Changes to a minibinder against a bacterial ArsR-type helix-turn-helix protein

Target sequence: MPPRECIDSSLAVWPNDQPLRTEARVLDKRRYERRSKIIKALAHPSRLLIVDALAEGERCVCELQELVGSDISTVSKHLALMREAGLVADHKQGLKVFYRLQVPCILKFFGCIDAVERNLEAPGGRASDGRQAADSLEST

Starting binder: PDERFKELKEMLKMFVNLEELLKMSDEEALEALREIFDEMLGGKDPEKVEREAQRMLSVVRRIRAQQ

Predicted structure:
């Protein structure tokens, strides 16, 4: 069930004939700086894997280290970057520190990213066949 | 120097509840750190567990001395 709303022809969900408010929104460059910082905090394979692991529930660093396959110093740096960006939060339980996903809706964004890969695989990419792409788009 | 200590302190805070660790005796803190590193290493490298636990205990001791 692909996330049709993310690729919807309503074009970033902004109406075509929206009046002066559209121009005012173009002037808010700080919004795009904030968005960029958050996206940069996701822009690493290990940090994307951490997001998926936390979608299943809270994890301590030892669990995340096992999944990522990096040493504790590297995983700690990833978690610090993600926490600073507001993507994860931590709490202490006894002696351990547990992390949770602060913004679970980001997982829907990953669905959109995965849809891009499917499109490159089948219709417009280097796919030799192309027959599988017709099935996935029609059933939304 | 002091930059390595700051780095290790920040790393320690990311995976252990430092406030609780600081309340423990050296012996209790060392055993707690051994358990944490043993879990991280899957029970497979007891020499590394001991080395890392001792290293982190030295960081804990230094934090206490600065307070």
């Amino acid at each position: 069930m692909p996330p049709r709303e993310c690729i919807d022809s309503s074009l970033a969900v902004w109406p075509n004939d929206q009046p002066l408010r559209t121009e005012a929104r173009v002037l808010d460059k700080r919004r795009y700086e904030r968005r960029s910082k958050i996206i940069k905090a996701l822009a690493h394979p290990s940090r994307l894997l951490i997001v998926d692991a936390l979608a299943e529930g809270e994890r301590c660093v030892c669990e995340l280290q096992e999944l990522v396959g990096s040493d504790i110093s590297t995983v700690s740096k990833h978690l610090a970057l993600m926490r600073e960006a507001g993507l994860v939060a931590d709490h202490k339980q006894g002696l351990k520190v547990f992390y949770r996903l602060q913004v679970p809706c980001i997982l829907k964004f990953f669905g959109c990213i995965d849809a891009v890969e499917r499109n490159l695989e089948a219709p417009g990419g280097r796919a030799s066949d192309g027959r599988q792409a017709a099935d996935s788009l029609e059933s939304t | 120097p002091d930059e390595r200590f700051k780095e290790l302190k920040e790393m320690l805070k990311m995976f252990v509840n430092l406030e609780e660790l600081l309340k423990m005796s050296d012996e209790e803190a060392l055993e707690a750190l051994r358990e944490i590193f043993d879990e991280m290493l899957g029970g497979k490298d007891p020499e590394k567990v001991e080395r890392e636990a001792q290293r982190m205990l030295s960081v804990v001791r230094r934090i206490r001395a600065q307070q």

The target site comprised helical residues (Val61, Cys62, Gln65, Ile72, Ser73, Ser76, Lys77, Leu79, Ala80, Arg83) and a hairpin, with Lys92, Val97 and Tyr99 on its strands and Gly94, Leu95 and Lys96 around its turn. All structures and binding outcomes here were computed, not measured. Each round changed binder residues in the reference, the best design up to then.

1. Glu20→Asn/Leu21→His/Glu39→Ala. In helix 2, Glu20 grazed the target's turn and Leu21 rested on Leu95; Glu39, in helix 3, touched Cys62 and salt-bridged to Lys96. My read was a probable large loss in affinity. No reliable complex emerged. Removing both a charge pair and a hydrophobic contact may have loosened the hold on the hairpin.

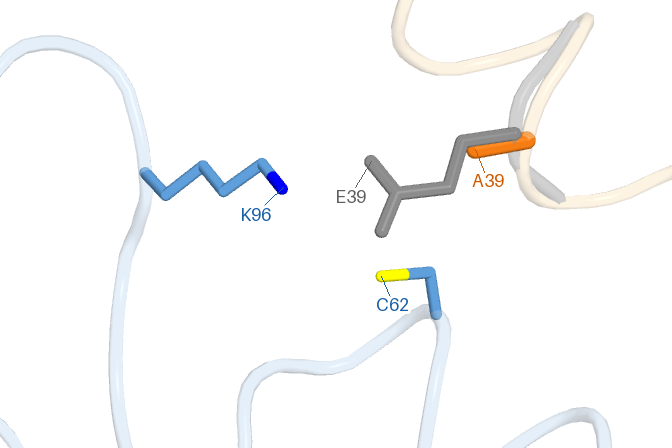
Glu39→Ala beside Cys62 and Lys96, with the old side chain gray, the new one orange and target residues blue. Dashes in these pictures mark polar contacts in a single prediction; the discussion ignores those that don't recur across predictions.

2. Met40→Phe/Leu41→Arg/Glu52→Lys. Only Met40, in helix 3, had steady target contacts, with Cys62 and Ile72. Per the model, binding moved upward, and this became the reference. Phe40 added Val61 and Gln65, suggesting that a ring filled this largely hydrophobic patch better. Arg41 hydrogen-bonded with the target's Gln65 and Glu66 and may have shared the credit. Lys52 made no steady contact, and binder Met11 lost Ile72.

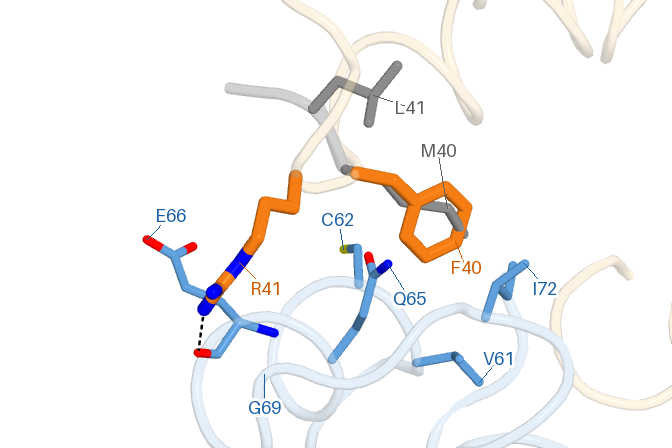
Met40→Phe and Leu41→Arg near Val61, Cys62, Gln65, Glu66 and Ile72.

3. Met11→Glu/Phe15→Ile/Val16→Ile. In helix 1, Met11 touched Ser73 and Phe15 lay against Val61 and Ile72; Val16, in the following loop, met Leu95. The changes improved predicted binding and were carried forward. Both isoleucines kept their predecessors' partners, while Glu11 and binder Lys52 gained hydrogen bonds to Ser73. A carboxylate plausibly suited that hydroxyl, with the target's positive Lys77 one helical turn away.

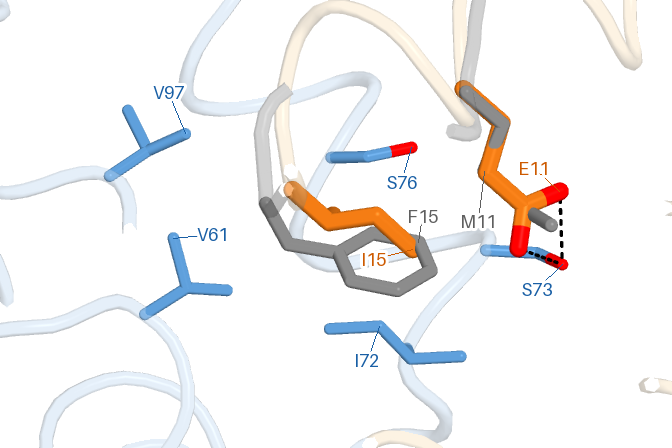
Phe15→Ile and Met11→Glu near Val61, Ile72, Ser73 and Ser76.

4. Glu20→Gln/Leu21→Asn/Phe40→Thr. Glu20 and Leu21 skimmed the target's turn, and Phe40 covered Val61, Cys62 and Ile72. I read this as a probable large drop in affinity. The binder shifted, Thr40 reached only Cys62, and both Asn21 and binder Ile16 lacked contact with Leu95. Threonine was probably too small and polar to replace the ring.

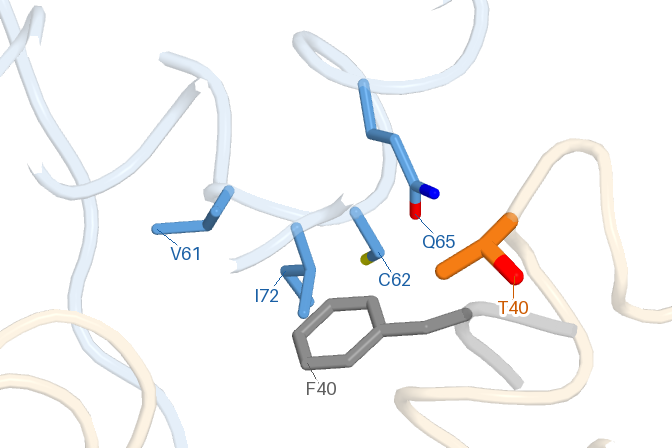
Phe40→Thr near Val61, Cys62, Gln65 and Ile72.

5. Glu11→Lys/Met14→Tyr/Ile15→Val/Phe40→Ile. Glu11 bonded to Ser73; Met14, in helix 1, nestled among Ser76, Leu79, Ala80, Arg83 and Tyr99; Ile15 and Phe40 shared Val61 and Ile72. Modelled binding fell steeply, with no dependable placement. Tyrosine may have crowded methionine's pocket while the smaller residues at 15 and 40 left gaps.

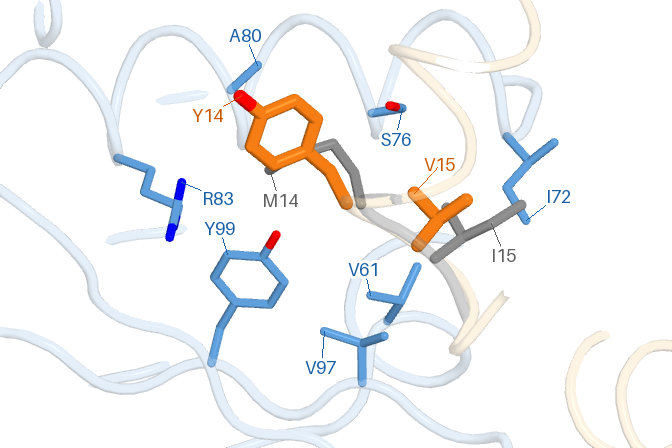
Met14→Tyr and Ile15→Val near Val61, Ile72, Ser76, Ala80, Arg83 and Tyr99.

6. Ala29→Thr/Glu31→Ala/Arg55→Met. These residues in helices 3 and 4 had no steady target contacts. The changes had essentially no effect on predicted binding and were not kept. The replacements also stayed clear of the target, which likely explained the tie. Elsewhere, binder Leu21 settled onto Leu95 and Met14 lost Ser76.

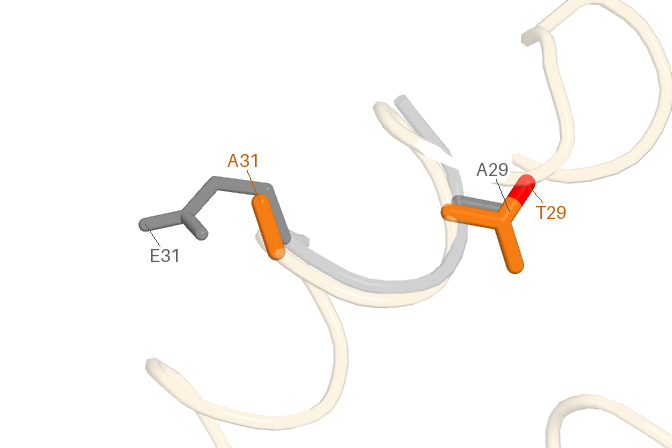
Ala29→Thr and Glu31→Ala, with no target residue close enough to draw.

7. Glu11→Arg/Ile16→Leu/Asn17→Gln. Glu11 bonded to Ser73 and Ile16 touched Leu95. Asn17, in the loop, lay against Lys92 and Leu95 and hydrogen-bonded to the backbones of Gly94 and Leu95. My read was that affinity probably fell sharply. The binding position was uncertain. Glutamine's extra carbon may have misplaced the amide, though the charge reversal at 11 was also suspect.

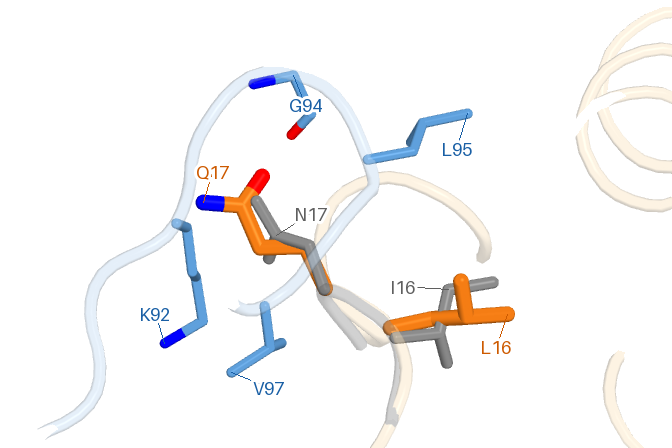
Asn17→Gln and Ile16→Leu near Lys92, Gly94, Leu95 and Val97.

8. Ile16→Val/Glu39→Arg/Phe40→Met. Ile16 touched Leu95, Glu39 met Cys62 and paired with Lys96, and Phe40 covered Val61, Cys62 and Ile72. Per the model, binding moved downward. Val16 and Met40 retained those partners, and Met40 added Gln65. Arg39 still touched Cys62 but put a positive charge beside Lys96, making repulsion a likely contributor.

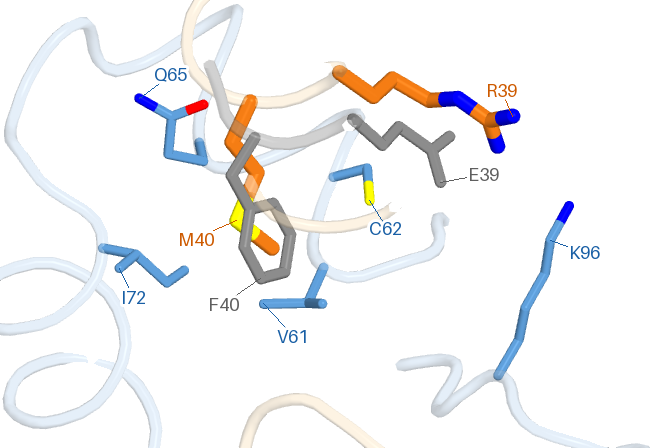
Phe40→Met and Glu39→Arg near Val61, Cys62, Gln65, Ile72 and Lys96.

9. Lys13→Tyr/Asn17→His/Glu20→Phe. Lys13, in helix 1, brushed Val97, Asn17 bonded to the target's turn, and Glu20 grazed it. The changes greatly weakened predicted binding. No trustworthy arrangement was found; the new rings may have crowded the hairpin and disrupted the hydrogen bonds made by asparagine.

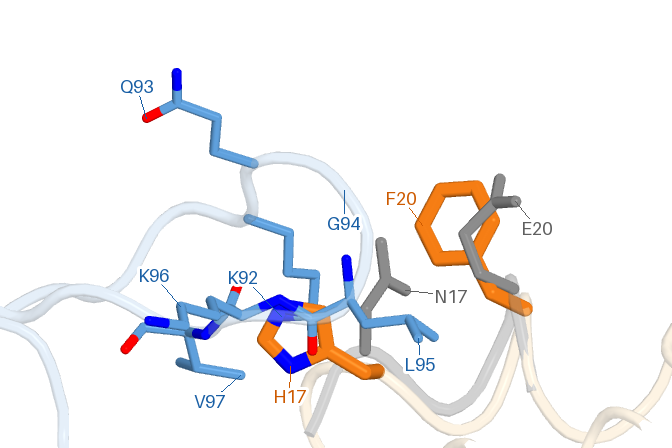
Asn17→His and Glu20→Phe near Lys92, Gly94, Leu95 and Val97.

10. Glu11→Met/Ile16→Val/Phe37→Tyr/Phe40→Met. Glu11 bonded to Ser73, Ile16 met Leu95, and Phe37, in helix 3, joined Phe40 on Ile72. I read this as a probable loss in affinity. Met11 gained Ile72, but Tyr37 left it and Met40 missed Val61. Both hydrogen bonds to Ser73, from positions 11 and 52, disappeared, perhaps adding to the cost of thinner packing.

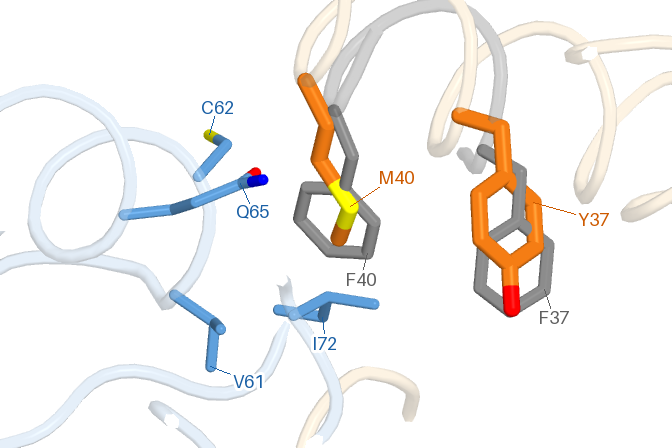
Phe40→Met and Phe37→Tyr near Val61, Cys62, Gln65 and Ile72.

11. Glu11→Lys/Ile16→Val/Ala32→Ser. Glu11 bonded to Ser73, Ile16 rested on Leu95, and Ala32, in helix 3, just reached Leu95. Modelled binding moved far downward. Lys11 still bonded to Ser73, so that bond alone seemed insufficient; positive charge near Lys77 may have hurt. Val16 only skimmed Leu95, and binder Ile15, Glu39 and Lys52 lost Val61, Cys62 and Ser73, respectively.

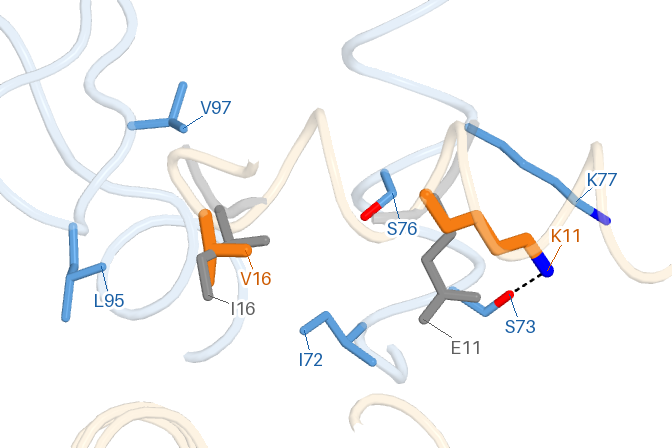
Glu11→Lys and Ile16→Val near Ser73, Lys77, Leu95 and Val97.

12. Pro1→Ser/Glu10→Gln/Lys13→Glu/Phe37→Tyr. Pro1, at the terminus, and Glu10, in helix 1, had no steady target contacts; Lys13 brushed Val97 and Phe37 touched Ile72. The changes improved predicted binding, giving a new reference. Gln10 reached Ala80, Tyr37 this time kept Ile72, and Ser1 and Glu13 stood clear. A neutral amide may have sat more easily against alanine, but the contacts explained little of the gain.

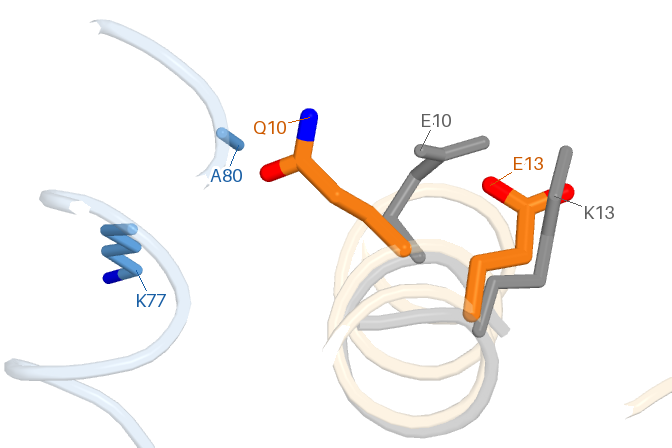
Glu10→Gln and Lys13→Glu near Lys77 and Ala80.

13. Glu11→Gln/Ile16→Phe/Glu39→Met/Phe40→Trp. Glu11 bonded to Ser73, Ile16 met Leu95, Glu39 now touched only Cys62, and Phe40 spanned Val61, Cys62, Gln65 and Ile72. My read was a probable large loss in affinity. Trp40 traded Val61 and Cys62 for the target's Asp71, suggesting it was too bulky. Met39 kept Cys62, but Gln11 lacked the hydrogen bond and Phe16 only grazed the hairpin. A new backbone bond from binder Ile15 to Val97 apparently could not compensate.

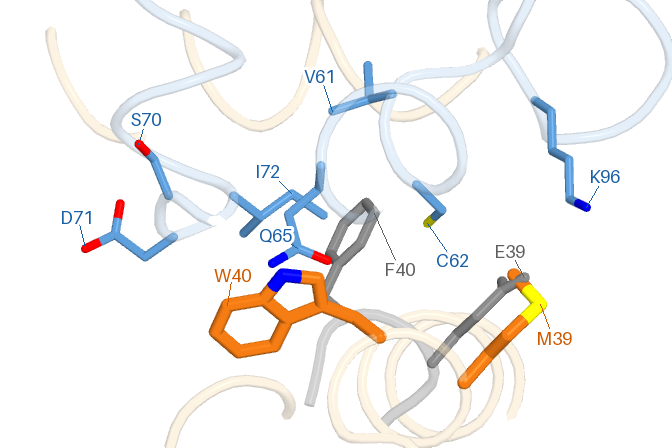
Phe40→Trp and Glu39→Met near Val61, Cys62, Gln65, Asp71 and Ile72.

14. Met14→Tyr/Asn17→Ser/Leu21→Arg/Glu39→Val. Met14 filled the pocket beside Tyr99, Asn17 gripped the turn, Leu21 skimmed Leu95 and Glu39 touched Cys62. Per the model, binding dropped sharply, leaving no credible complex. Tyrosine may again have been too large, and serine too short to reach Gly94.

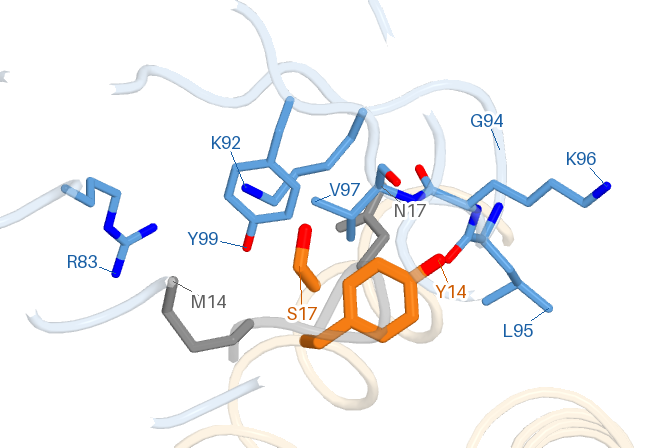
Met14→Tyr and Asn17→Ser near Arg83, Lys92, Gly94, Leu95 and Tyr99.

15. Glu11→Leu/Ile16→Val/Phe40→Ser. The original residues engaged Ser73, Leu95 and the patch around Val61 and Ile72, respectively. The changes severely weakened predicted binding. The binder could not be placed reliably. Serine presumably left the hydrophobic patch uncovered, while leucine offered Ser73 no side-chain hydrogen bond.

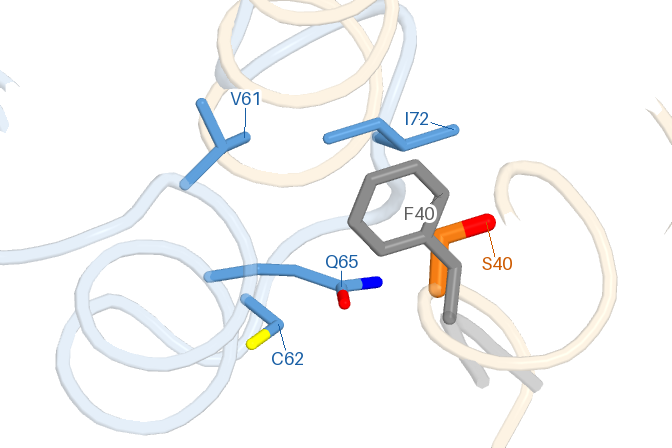
Phe40→Ser near Val61, Cys62, Gln65 and Ile72.

16. Gln10→Glu/Met14→Gln/Ile15→Phe/Glu39→Asp. Gln10 touched Ala80, Met14 filled its pocket, Ile15 met Val61 and Ile72, and Glu39 reached Cys62. I read this as a probable steep fall in affinity. Gln14 hydrogen-bonded to Arg83 and Tyr99 but lost Leu79, suggesting that polar bonds could not replace hydrophobic packing there. Glu10 only grazed Ala80, and the shorter Asp39 lost Cys62. Phe15 kept its partners but may have displaced binder Tyr37 from Ile72 and Phe40 from Val61.

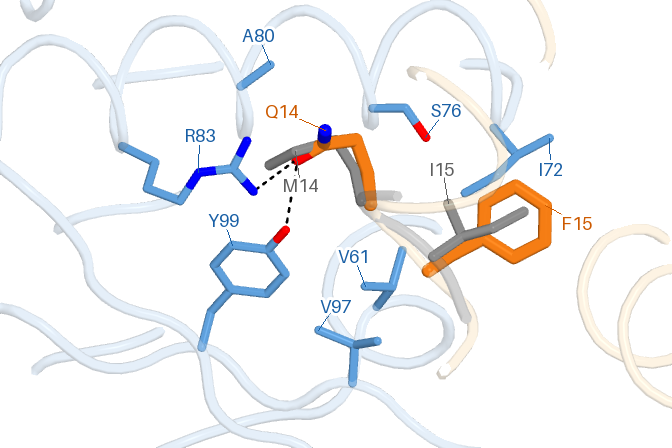
Met14→Gln and Ile15→Phe near Val61, Ile72, Ser76, Ala80, Arg83 and Tyr99.

The best design came from round 12 and carried the changes from rounds 2, 3 and 12. Its interface was confidently modelled, and its predicted binding was far better than the starting binder's.

Final binder: SDERFKELKQELEMIINLEELLKMSDEEALEALREIYDEFRGGKDPEKVERKAQRMLSVVRRIRAQQ

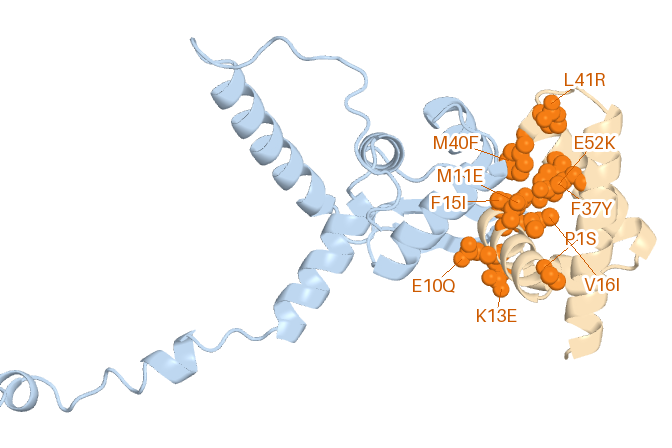
The final complex, with the target pale blue, the binder pale orange and side chains that differ from the start as orange spheres.

No change was tested alone, so these preferences remained inferences. The predictions favored a flexible hydrophobic side chain, Met14, in the pocket lined by the target's Leu79, Ala80 and Tyr99. They favored a medium-sized ring, Phe40, over Val61, Cys62 and Ile72, supported by Ile15 and Tyr37. At the hairpin they favored Asn17's short amide for backbone bonding, with hydrophobic Ile16 and Met24 against Leu95. Around the edge they favored acidic Glu11 at Ser73, Glu39 at Cys62 and neutral Gln10 at Ala80. They disfavored designs with positive charge at 11 or 39, small residues or tryptophan at 40, tyrosine or glutamine at 14, or any tested replacement of Asn17.